User: The target is the SbsA Ig-like domain-containing protein from a Poribacteria bacterium, and the binder is a nanobody.
Target: MAGSPVRRWARAAPGVALAALISVLHVGCDGDSDGVDLGDVTPPSVLATSPMAGDEAGPDVRLTVVFDEDVDSGSAADGISLIGVAGSVAYDAPTRTAAFEPDEPLDPGAYTLSIRSVRDLAGNVMVGAVTVSFVVR
Starting binder: QVKLQESGGGLVQPGGSLRLSCASSVPLLSLINMGWYRQAPGKQRELVAGISPYGRTLYADSVKGRFTISRDDAKNTVFLQMNSLTTEDTAVYYCNAQIIRGNLLLFYWGQGTQVTVSS

The two are predicted to dock like this:
Amino acid sequence: MAGSPVRRWARAAPGVALAALISVLHVGCDGDSDGVDLGDVTPPSVLATSPMAGDEAGPDVRLTVVFDEDVDSGSAADGISLIGVAGSVAYDAPTRTAAFEPDEPLDPGAYTLSIRSVRDLAGNVMVGAVTVSFVVR
Amino acid sequence: QVKLQESGGGLVQPGGSLRLSCASSVPLLSLINMGWYRQAPGKQRELVAGISPYGRTLYADSVKGRFTISRDDAKNTVFLQMNSLTTEDTAVYYCNAQIIRGNLLLFYWGQGTQVTVSS
């Protein structure tokens, strides 16, 4: 027990073990942070996209979706598409951002980004499908 | 239809603070996510801060530690506290709210409020 003479008094610490487990399970900060619990019943949501609805973009636009919590990367890859456009999805957990990368630069026109069935790490699925429309010029 | 009304913008010196407010015509609990975006001249609109109905927040790297988004469900209002402002924070700031109807994500935008950081 580093730095504490009280710990050298050899208190058997069944309460310490229980408190540590309880603290980990409750993810202790003042007021219990909503996002750090495995609060298993709250689904993920789309916090932001780029482009946003109605935006204009160039043919090399990077398409991103930011979630309000960490999500399952496989479900993001399966659930995020640009309708009618071949591409791939990569997910960056530290930023909670998925990126759709078209295989080819986009032709001018109107496009729809579709996000569906993405789940958090506890298995809760986003509520409904989400679409975002934008224009390439 | 959701209407959003922003207030609190203005002229401020570098290092100063402003608090933006966004009043919603509907209860915030009937919305999904809310956020603040900004657009500087010649640039694309960018996310500044977002808040989910569960209280989860996210910030752009450029404002992290300086800006705080919060919501008051009783007042149907979302706030952006902006501290330690720099000239690079000069932009029109827009409030955004999201709702899903059927499968469609609907985005509602305020009119924007100008924030100018100038010595």
Both the structures and the binding effects here come from calculation; none has been measured. Take I32L+I100L+F107A first, one substitution in CDR1 and two in CDR3. What does this mutant do?

Model: Numbering runs sequentially along each chain. The model finds no reliable placement for the starting binder, so the old residues have no contacts to describe. The mutant is a far better predicted binder and becomes the working design. L100 now sits against the target's V130, L32 makes light contact with S45, V46 and V130, and A107 lightly meets A53. Swapping bulky F107 for a small alanine may ease the fit, but the three changes came together.

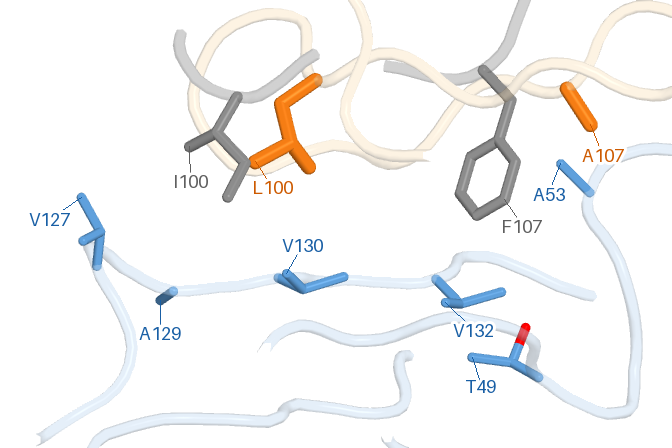
Close-up of F107A and I100L, with the old side chains gray, the new ones orange and target residues such as A53, A129 and V130 blue. Each close-up shows one of several predicted models, with close polar atoms joined by dashes; some don't hold up in repeat predictions, and the text doesn't count them.

User: Next, G50K+R56L+L105T. What do those residues do beforehand?

Model: In CDR2, G50 just meets the target's L47, while R56 forms salt bridges with D40, D68 and E69 and hydrogen-bonds around T42 and P43. In CDR3, L105 covers V130 and V132 and pairs backbone to backbone with T131. The mutant is predicted to be very harmful: the model can no longer place the binder with confidence. Losing R56's positive charge beside acidic residues is a likely contributor, though the trial can't separate the three.

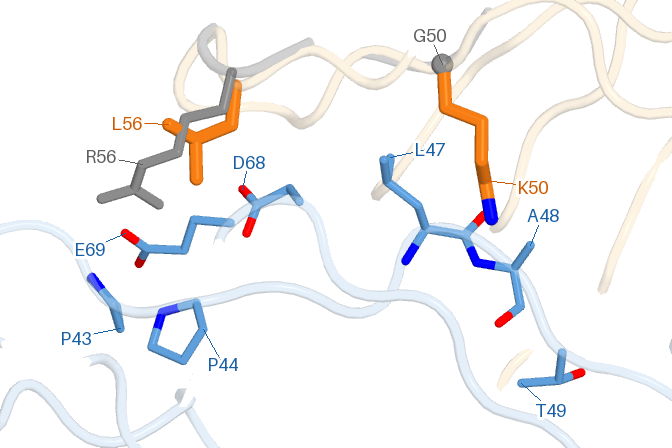
Close-up of R56L and G50K laid onto the earlier design's pose, near the target's L47, D68 and E69.

User: What about S52H+N103H+L105R?

Model: S52, in CDR2, hydrogen-bonds to the target's D68. N103, in CDR3, rests on A129 and hydrogen-bonds with T131, and L105 covers the two valines. Against the working design, this is a far poorer predicted binder, again without a dependable pose. A charged arginine probably suits V130 and V132 badly, but either histidine could share the blame.

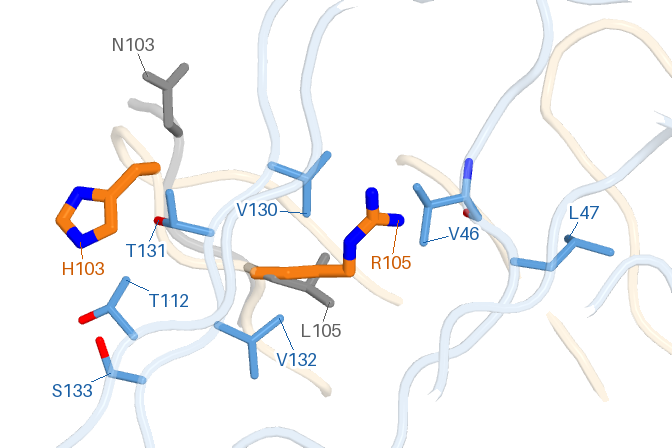
Close-up of L105R and N103H laid onto the earlier design's pose, near the target's V130, T131 and V132.

User: Then S52I+N96F+N103T, which leaves L105 alone?

Model: S52 and N103 have the contacts just described, and N96, in CDR3, lightly touches the target's M52. The prediction is strongly harmful, and the binding pose is lost once more. Isoleucine cannot replace the serine side chain's hydrogen bond to D68, which may be part of the cause.

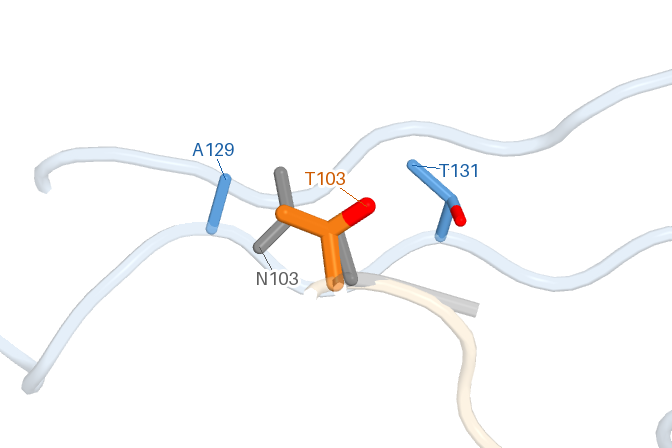
Close-up of N103T, with the target's A129 and T131.

User: Consider N33D+N96I.

Model: N33, in CDR1, hydrogen-bonds through its side chain to the backbone of the target's V46 and L47; N96 is still only grazing M52. This mutant is a poorer predicted binder, by a clear but not drastic margin. I96 gains a firmer contact with M52, and Q98 picks up a hydrogen bond to V46's backbone as the pose shifts. D33, however, swaps its backbone partners for S45 and lies close to D68, so repulsion between like charges is a plausible cost.

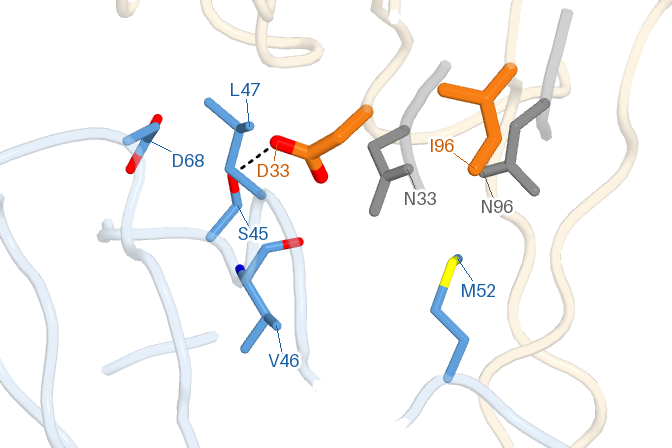
Close-up of N33D and N96I, with the target's S45, L47, M52 and D68.

User: And N33V+R56S+N103H?

Model: Those three supply the hydrogen bonds to V46 and L47, the salt bridges to D40, D68 and E69, and the contacts with A129 and T131. Together the substitutions are predicted to be severely harmful, leaving no trustworthy pose. Valine's side chain cannot hydrogen-bond and serine carries no charge, so two polar anchors probably weaken at once.

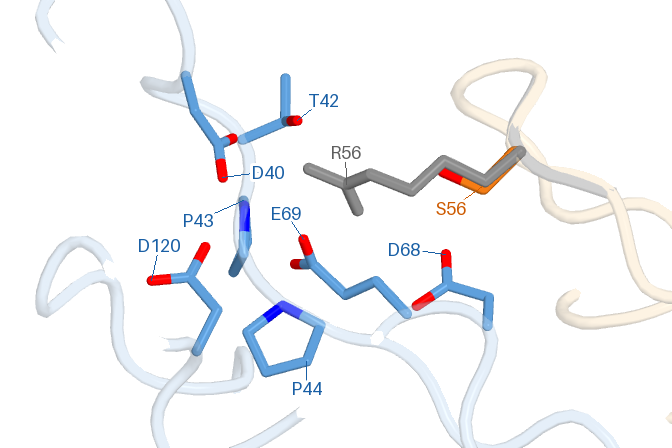
Close-up of R56S laid onto the earlier design's pose, near the target's D40, T42, D68 and E69.

User: Now P53N+L58G+L104D. Where do these start?

Model: P53, in CDR2, lightly touches the target's S45. L58, also in CDR2, rests on L47 and R96, and L104, in CDR3, brushes T131 and S133. The combination is predicted to be helpful, and all three substitutions join the working design. N53 hydrogen-bonds to S45 and D104 to T131, while G58 keeps only a slight touch on L47. The pose shifts, bringing N96 and A107 against M52. Polar side chains facing S45 and T131 are a reasonable explanation, though no single change can claim the gain.

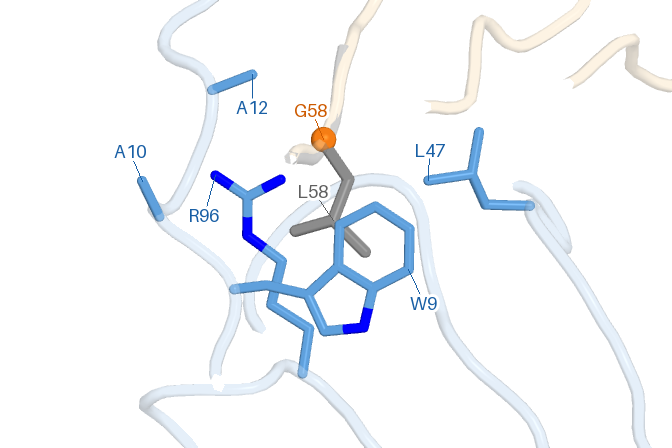
Close-up of L58G, with the old binder laid onto the new pose, near the target's L47 and R96.

User: From there, T57L+L100M+L105D?

Model: T57, in CDR2, uses its backbone to hydrogen-bond to the target's R96; L100 sits on V130, and L105 on V130 and V132. The mutant is a much poorer predicted binder. L57 keeps the backbone bond and M100 moves to V46, but D105 has no lasting target contact. N33, N96 and N103 also lose contacts. An acidic side chain is a likely misfit for a greasy patch.

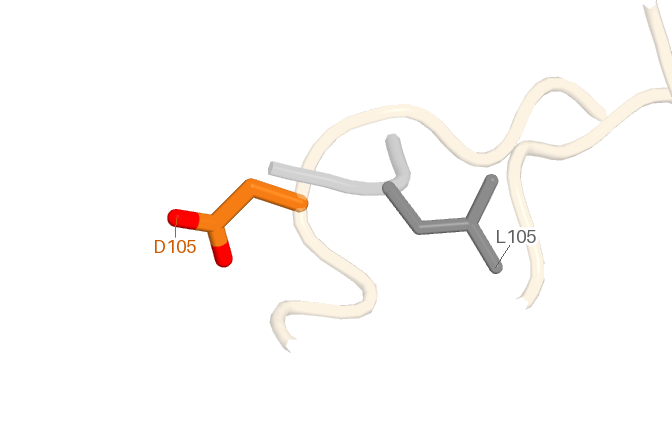
Close-up of L105D, with the old binder laid onto the new pose and no target residue near enough to be drawn.

User: How does S52L+Y59V+N103Q fare?

Model: S52 and N103 hold D68 and A129/T131 as before, while Y59, in CDR2, has no steady contact. The prediction is strongly harmful. Yet Q103 keeps every listed contact of N103, and V59 is as idle as Y59. L52 lies against S45, L47 and D68 but gives up the hydrogen bond, and N53 and Y54 lose contacts nearby. That points suspicion at S52L, without proving it.

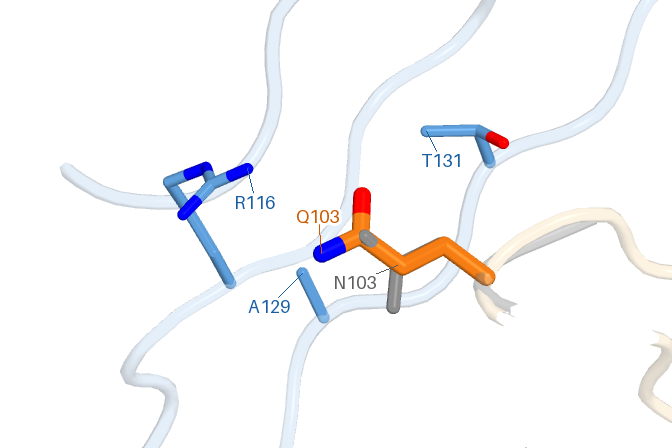
Close-up of N103Q, with the target's R116, A129 and T131.

User: R56S returns, now with N96G and A107I. Does the newer background tolerate it?

Model: R56 still bridges D40, D68 and E69, and N96 and A107 both rest on M52. No: the mutant is predicted to be far worse than the working design. S56 touches only D68, G96 touches nothing steadily, and I107 stays on M52. The missing salt bridges are the most obvious loss, though G96 gives up a contact too.

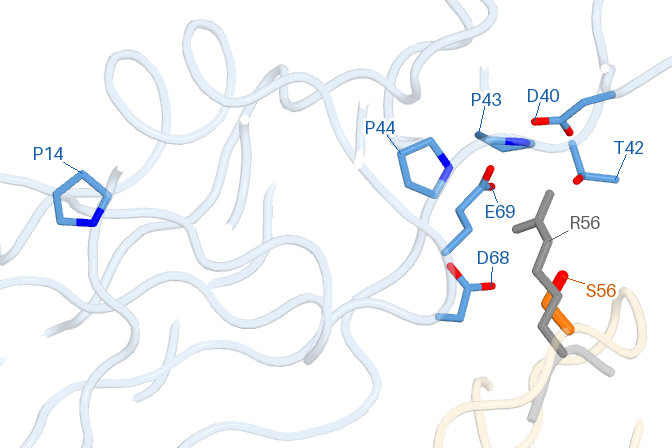
Close-up of R56S, with the target's D40, T42, P43, D68 and E69.

User: What of G50M+S52F+R56Y, all in CDR2?

Model: G50 touches L47 lightly, S52 hydrogen-bonds to D68, and R56 makes its salt bridges. This is another far poorer predicted binder, and the model loses its confident placement. Tyrosine is aromatic but uncharged, so it cannot replace arginine's attraction to the acids; the added bulk at 50 and 52 may hurt as well.

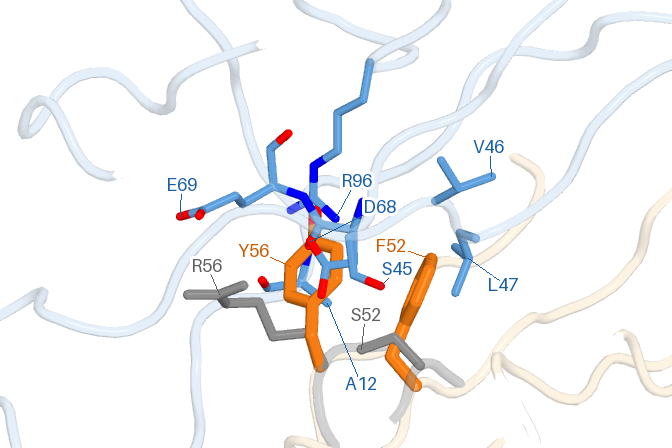
Close-up of R56Y and S52F laid onto the earlier design's pose, near the target's L47, D68, E69 and R96.

User: And Y54H+G58L+L100Q?

Model: Y54, in CDR2, lies against the target's T42, P43 and S45; G58 just meets L47; L100 covers V130. The trio is predicted to be harmless, roughly level with the working design, which stays unchanged. H54 keeps T42 and hydrogen-bonds to P43's backbone, L58 rests on R96, and Q100 trades V130 for a hydrogen bond to A129's backbone. Q98 also gains contacts with T49 and M52. New polar contacts may offset the lost ones.

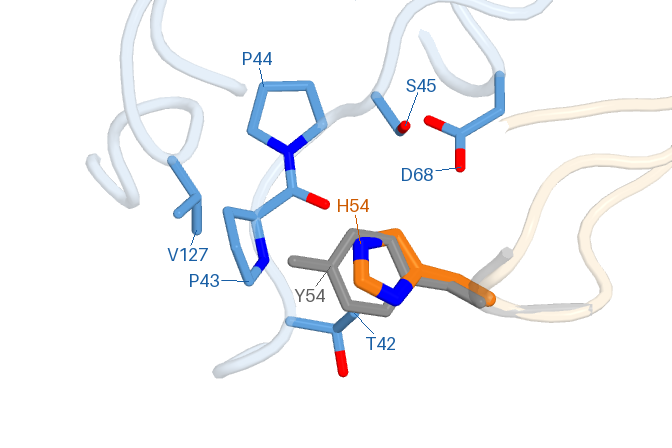
Close-up of Y54H, with the target's T42, P43, S45 and D68.

User: Try L32P+L100F+L105R.

Model: L32 lightly touches S45, V46 and V130, L100 sits on V130, and L105 spans V130 and V132. The mutant is predicted to be very harmful, with no pose the model trusts. Placing arginine's charge against valines is again a likely problem, but P32 and F100 are not cleared.

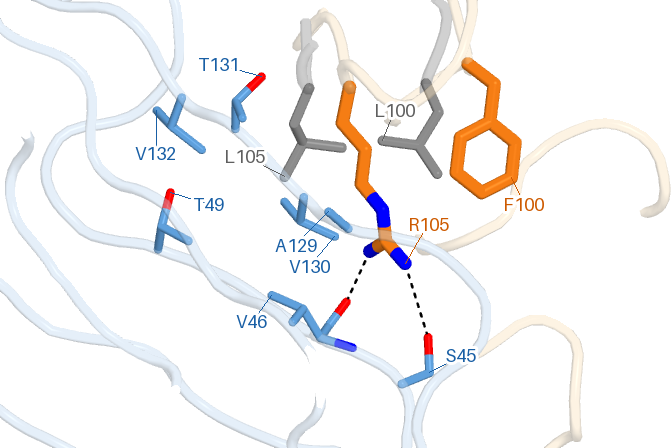
Close-up of L105R and L100F, with the target's V46, V130, T131 and V132.

User: G50L+L105Q is a smaller set. Does an uncharged polar residue work at 105?

Model: G50 has its slight touch on L47, and L105 has its valines and its backbone pairing with T131. The result is a far poorer predicted binder. Q105 keeps the pairing and V132 but drops V130, while L50 gains L47 and A48. N96 also leaves M52. Glutamine probably covers the greasy patch less well than leucine, although G50L could contribute.

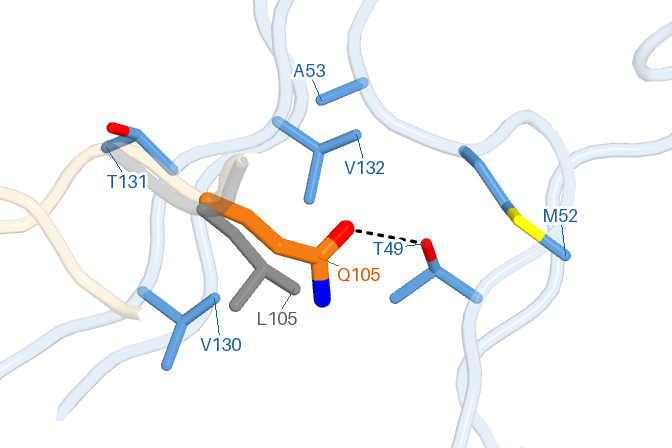
Close-up of L105Q, with the old binder laid onto the new pose, near the target's V130, T131 and V132.

User: Next come I99K+R101E, both in CDR3.

Model: Neither I99 nor R101 has a steady target contact. Even so, the mutant is a better predicted binder, and both substitutions enter the working design. K99 and E101 don't touch the target steadily either. The pose shifts and Q98 gains a hydrogen bond to T49, but the contacts don't really explain the improvement.

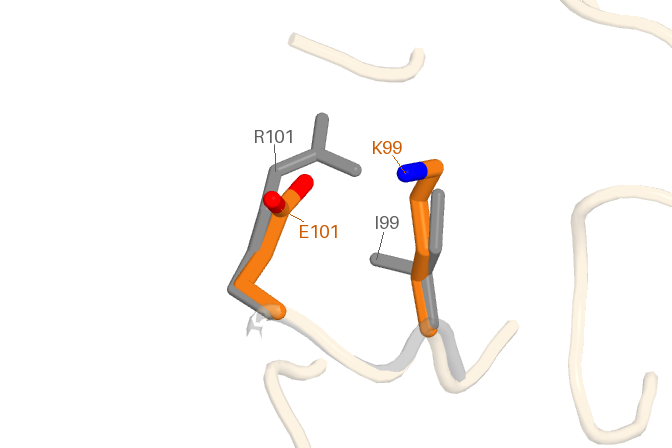
Close-up of I99K and R101E, with no target residue near enough to be drawn.

User: On that background, N33I+L105F+L106Y?

Model: N33 bonds to the backbone of V46 and L47, L105 covers the valines, and L106, in CDR3, lightly meets A53. The prediction is heavily harmful, and the confident pose disappears. I33 cannot make the asparagine side chain's hydrogen bonds, a probable part of the loss; F105 is greasy too, so greasiness alone may not satisfy that position.

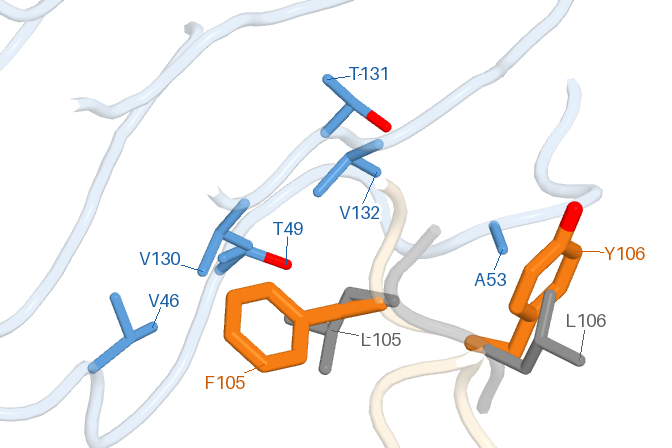
Close-up of L105F and L106Y laid onto the earlier design's pose, near the target's A53, V130 and V132.

User: L32Y+G58T+D104E?

Model: L32 and G58 have only light contacts, while D104 hydrogen-bonds to T131. This mutant is predicted to be harmful, though less drastically than many. T58 and E104 actually gain hydrogen bonds, to F67's backbone and R96, and to T131 and S133. But Y32 loses steady contact, and the shifted pose costs N33's bond to L47, N96's contact with M52 and Q98's bond to T49. Those losses may outweigh the gains.

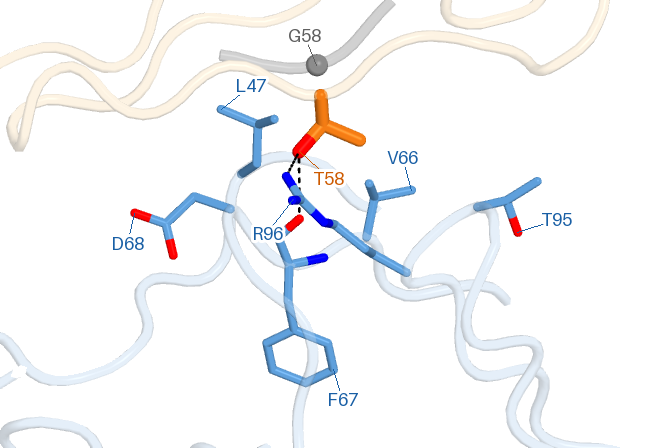
Close-up of G58T, with the target's L47, F67 and R96.

User: And N33M+N103M?

Model: N33 holds V46 and L47 by hydrogen bonds; N103 holds A129 and T131. The pair makes a poorer predicted binder, by a plain margin. M103 retains all the listed contacts, whereas M33 touches V46 and L47 without hydrogen bonds, and Q98 loses T49. Methionine's inability to replace the asparagine's polar contacts is the likelier reason.

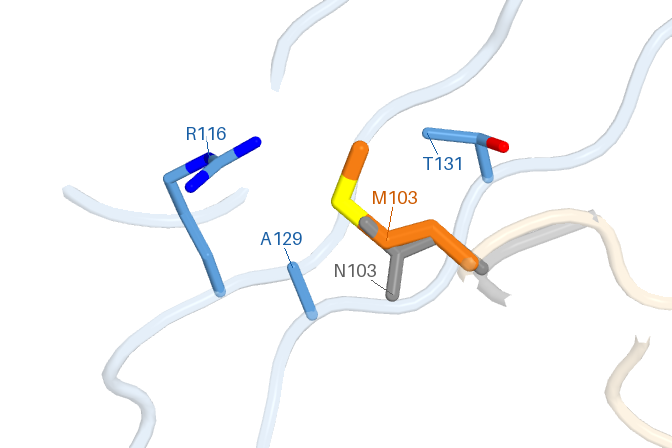
Close-up of N103M, with the target's R116, A129 and T131.

User: Which design ends up best, and what does this target want from a binder?

Model: The best is the mutant that added I99K+R101E to the earlier gains, and it is predicted to bind far better than the start.
Final binder: QVKLQESGGGLVQPGGSLRLSCASSVPLLSLLNMGWYRQAPGKQRELVAGISNYGRTGYADSVKGRFTISRDDAKNTVFLQMNSLTTEDTAVYYCNAQKLEGNDLLAYWGQGTQVTVSS

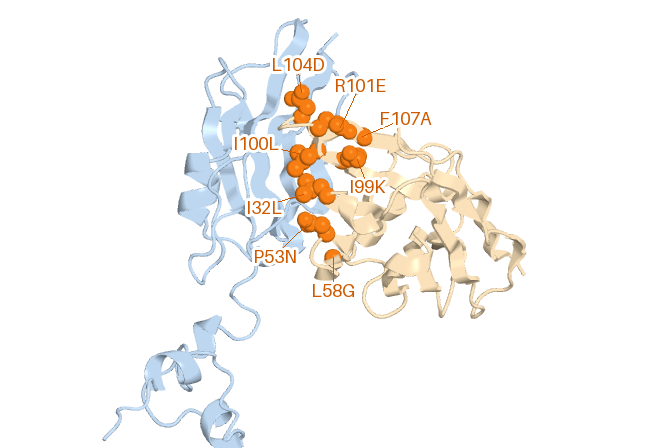
The whole final complex, target pale blue and binder pale orange, with the side chains that differ from the start as orange spheres.

The predictions favor a positive charge at 56, facing the target's D68 and E69: leucine, serine and tyrosine all appear in much poorer mutants. At 105 they favor leucine against V130 and V132; threonine, arginine, aspartate, glutamine and phenylalanine all coincide with large losses. At 33, asparagine suits the exposed backbone of V46 and L47, and neither greasy replacements nor aspartate, close to D68, matches it. At 52, small, polar serine suits D68 better than histidine or the bulky, greasy residues tried.

Other positions are less settled. N53 and D104 offer hydrogen bonds to S45 and T131, and small A107 fits beside M52. N103 meets A129 and T131, but glutamine and methionine keep those contacts, so their mutants' losses probably arise elsewhere. Positions 54, 58 and 100 tolerate at least one combined change. Since every trial mixed substitutions, these are leanings, not proofs. The safest course the predictions suggest is to keep R56, L105, N33 and S52, and to avoid charge on the valine patch or lost charge beside the acids.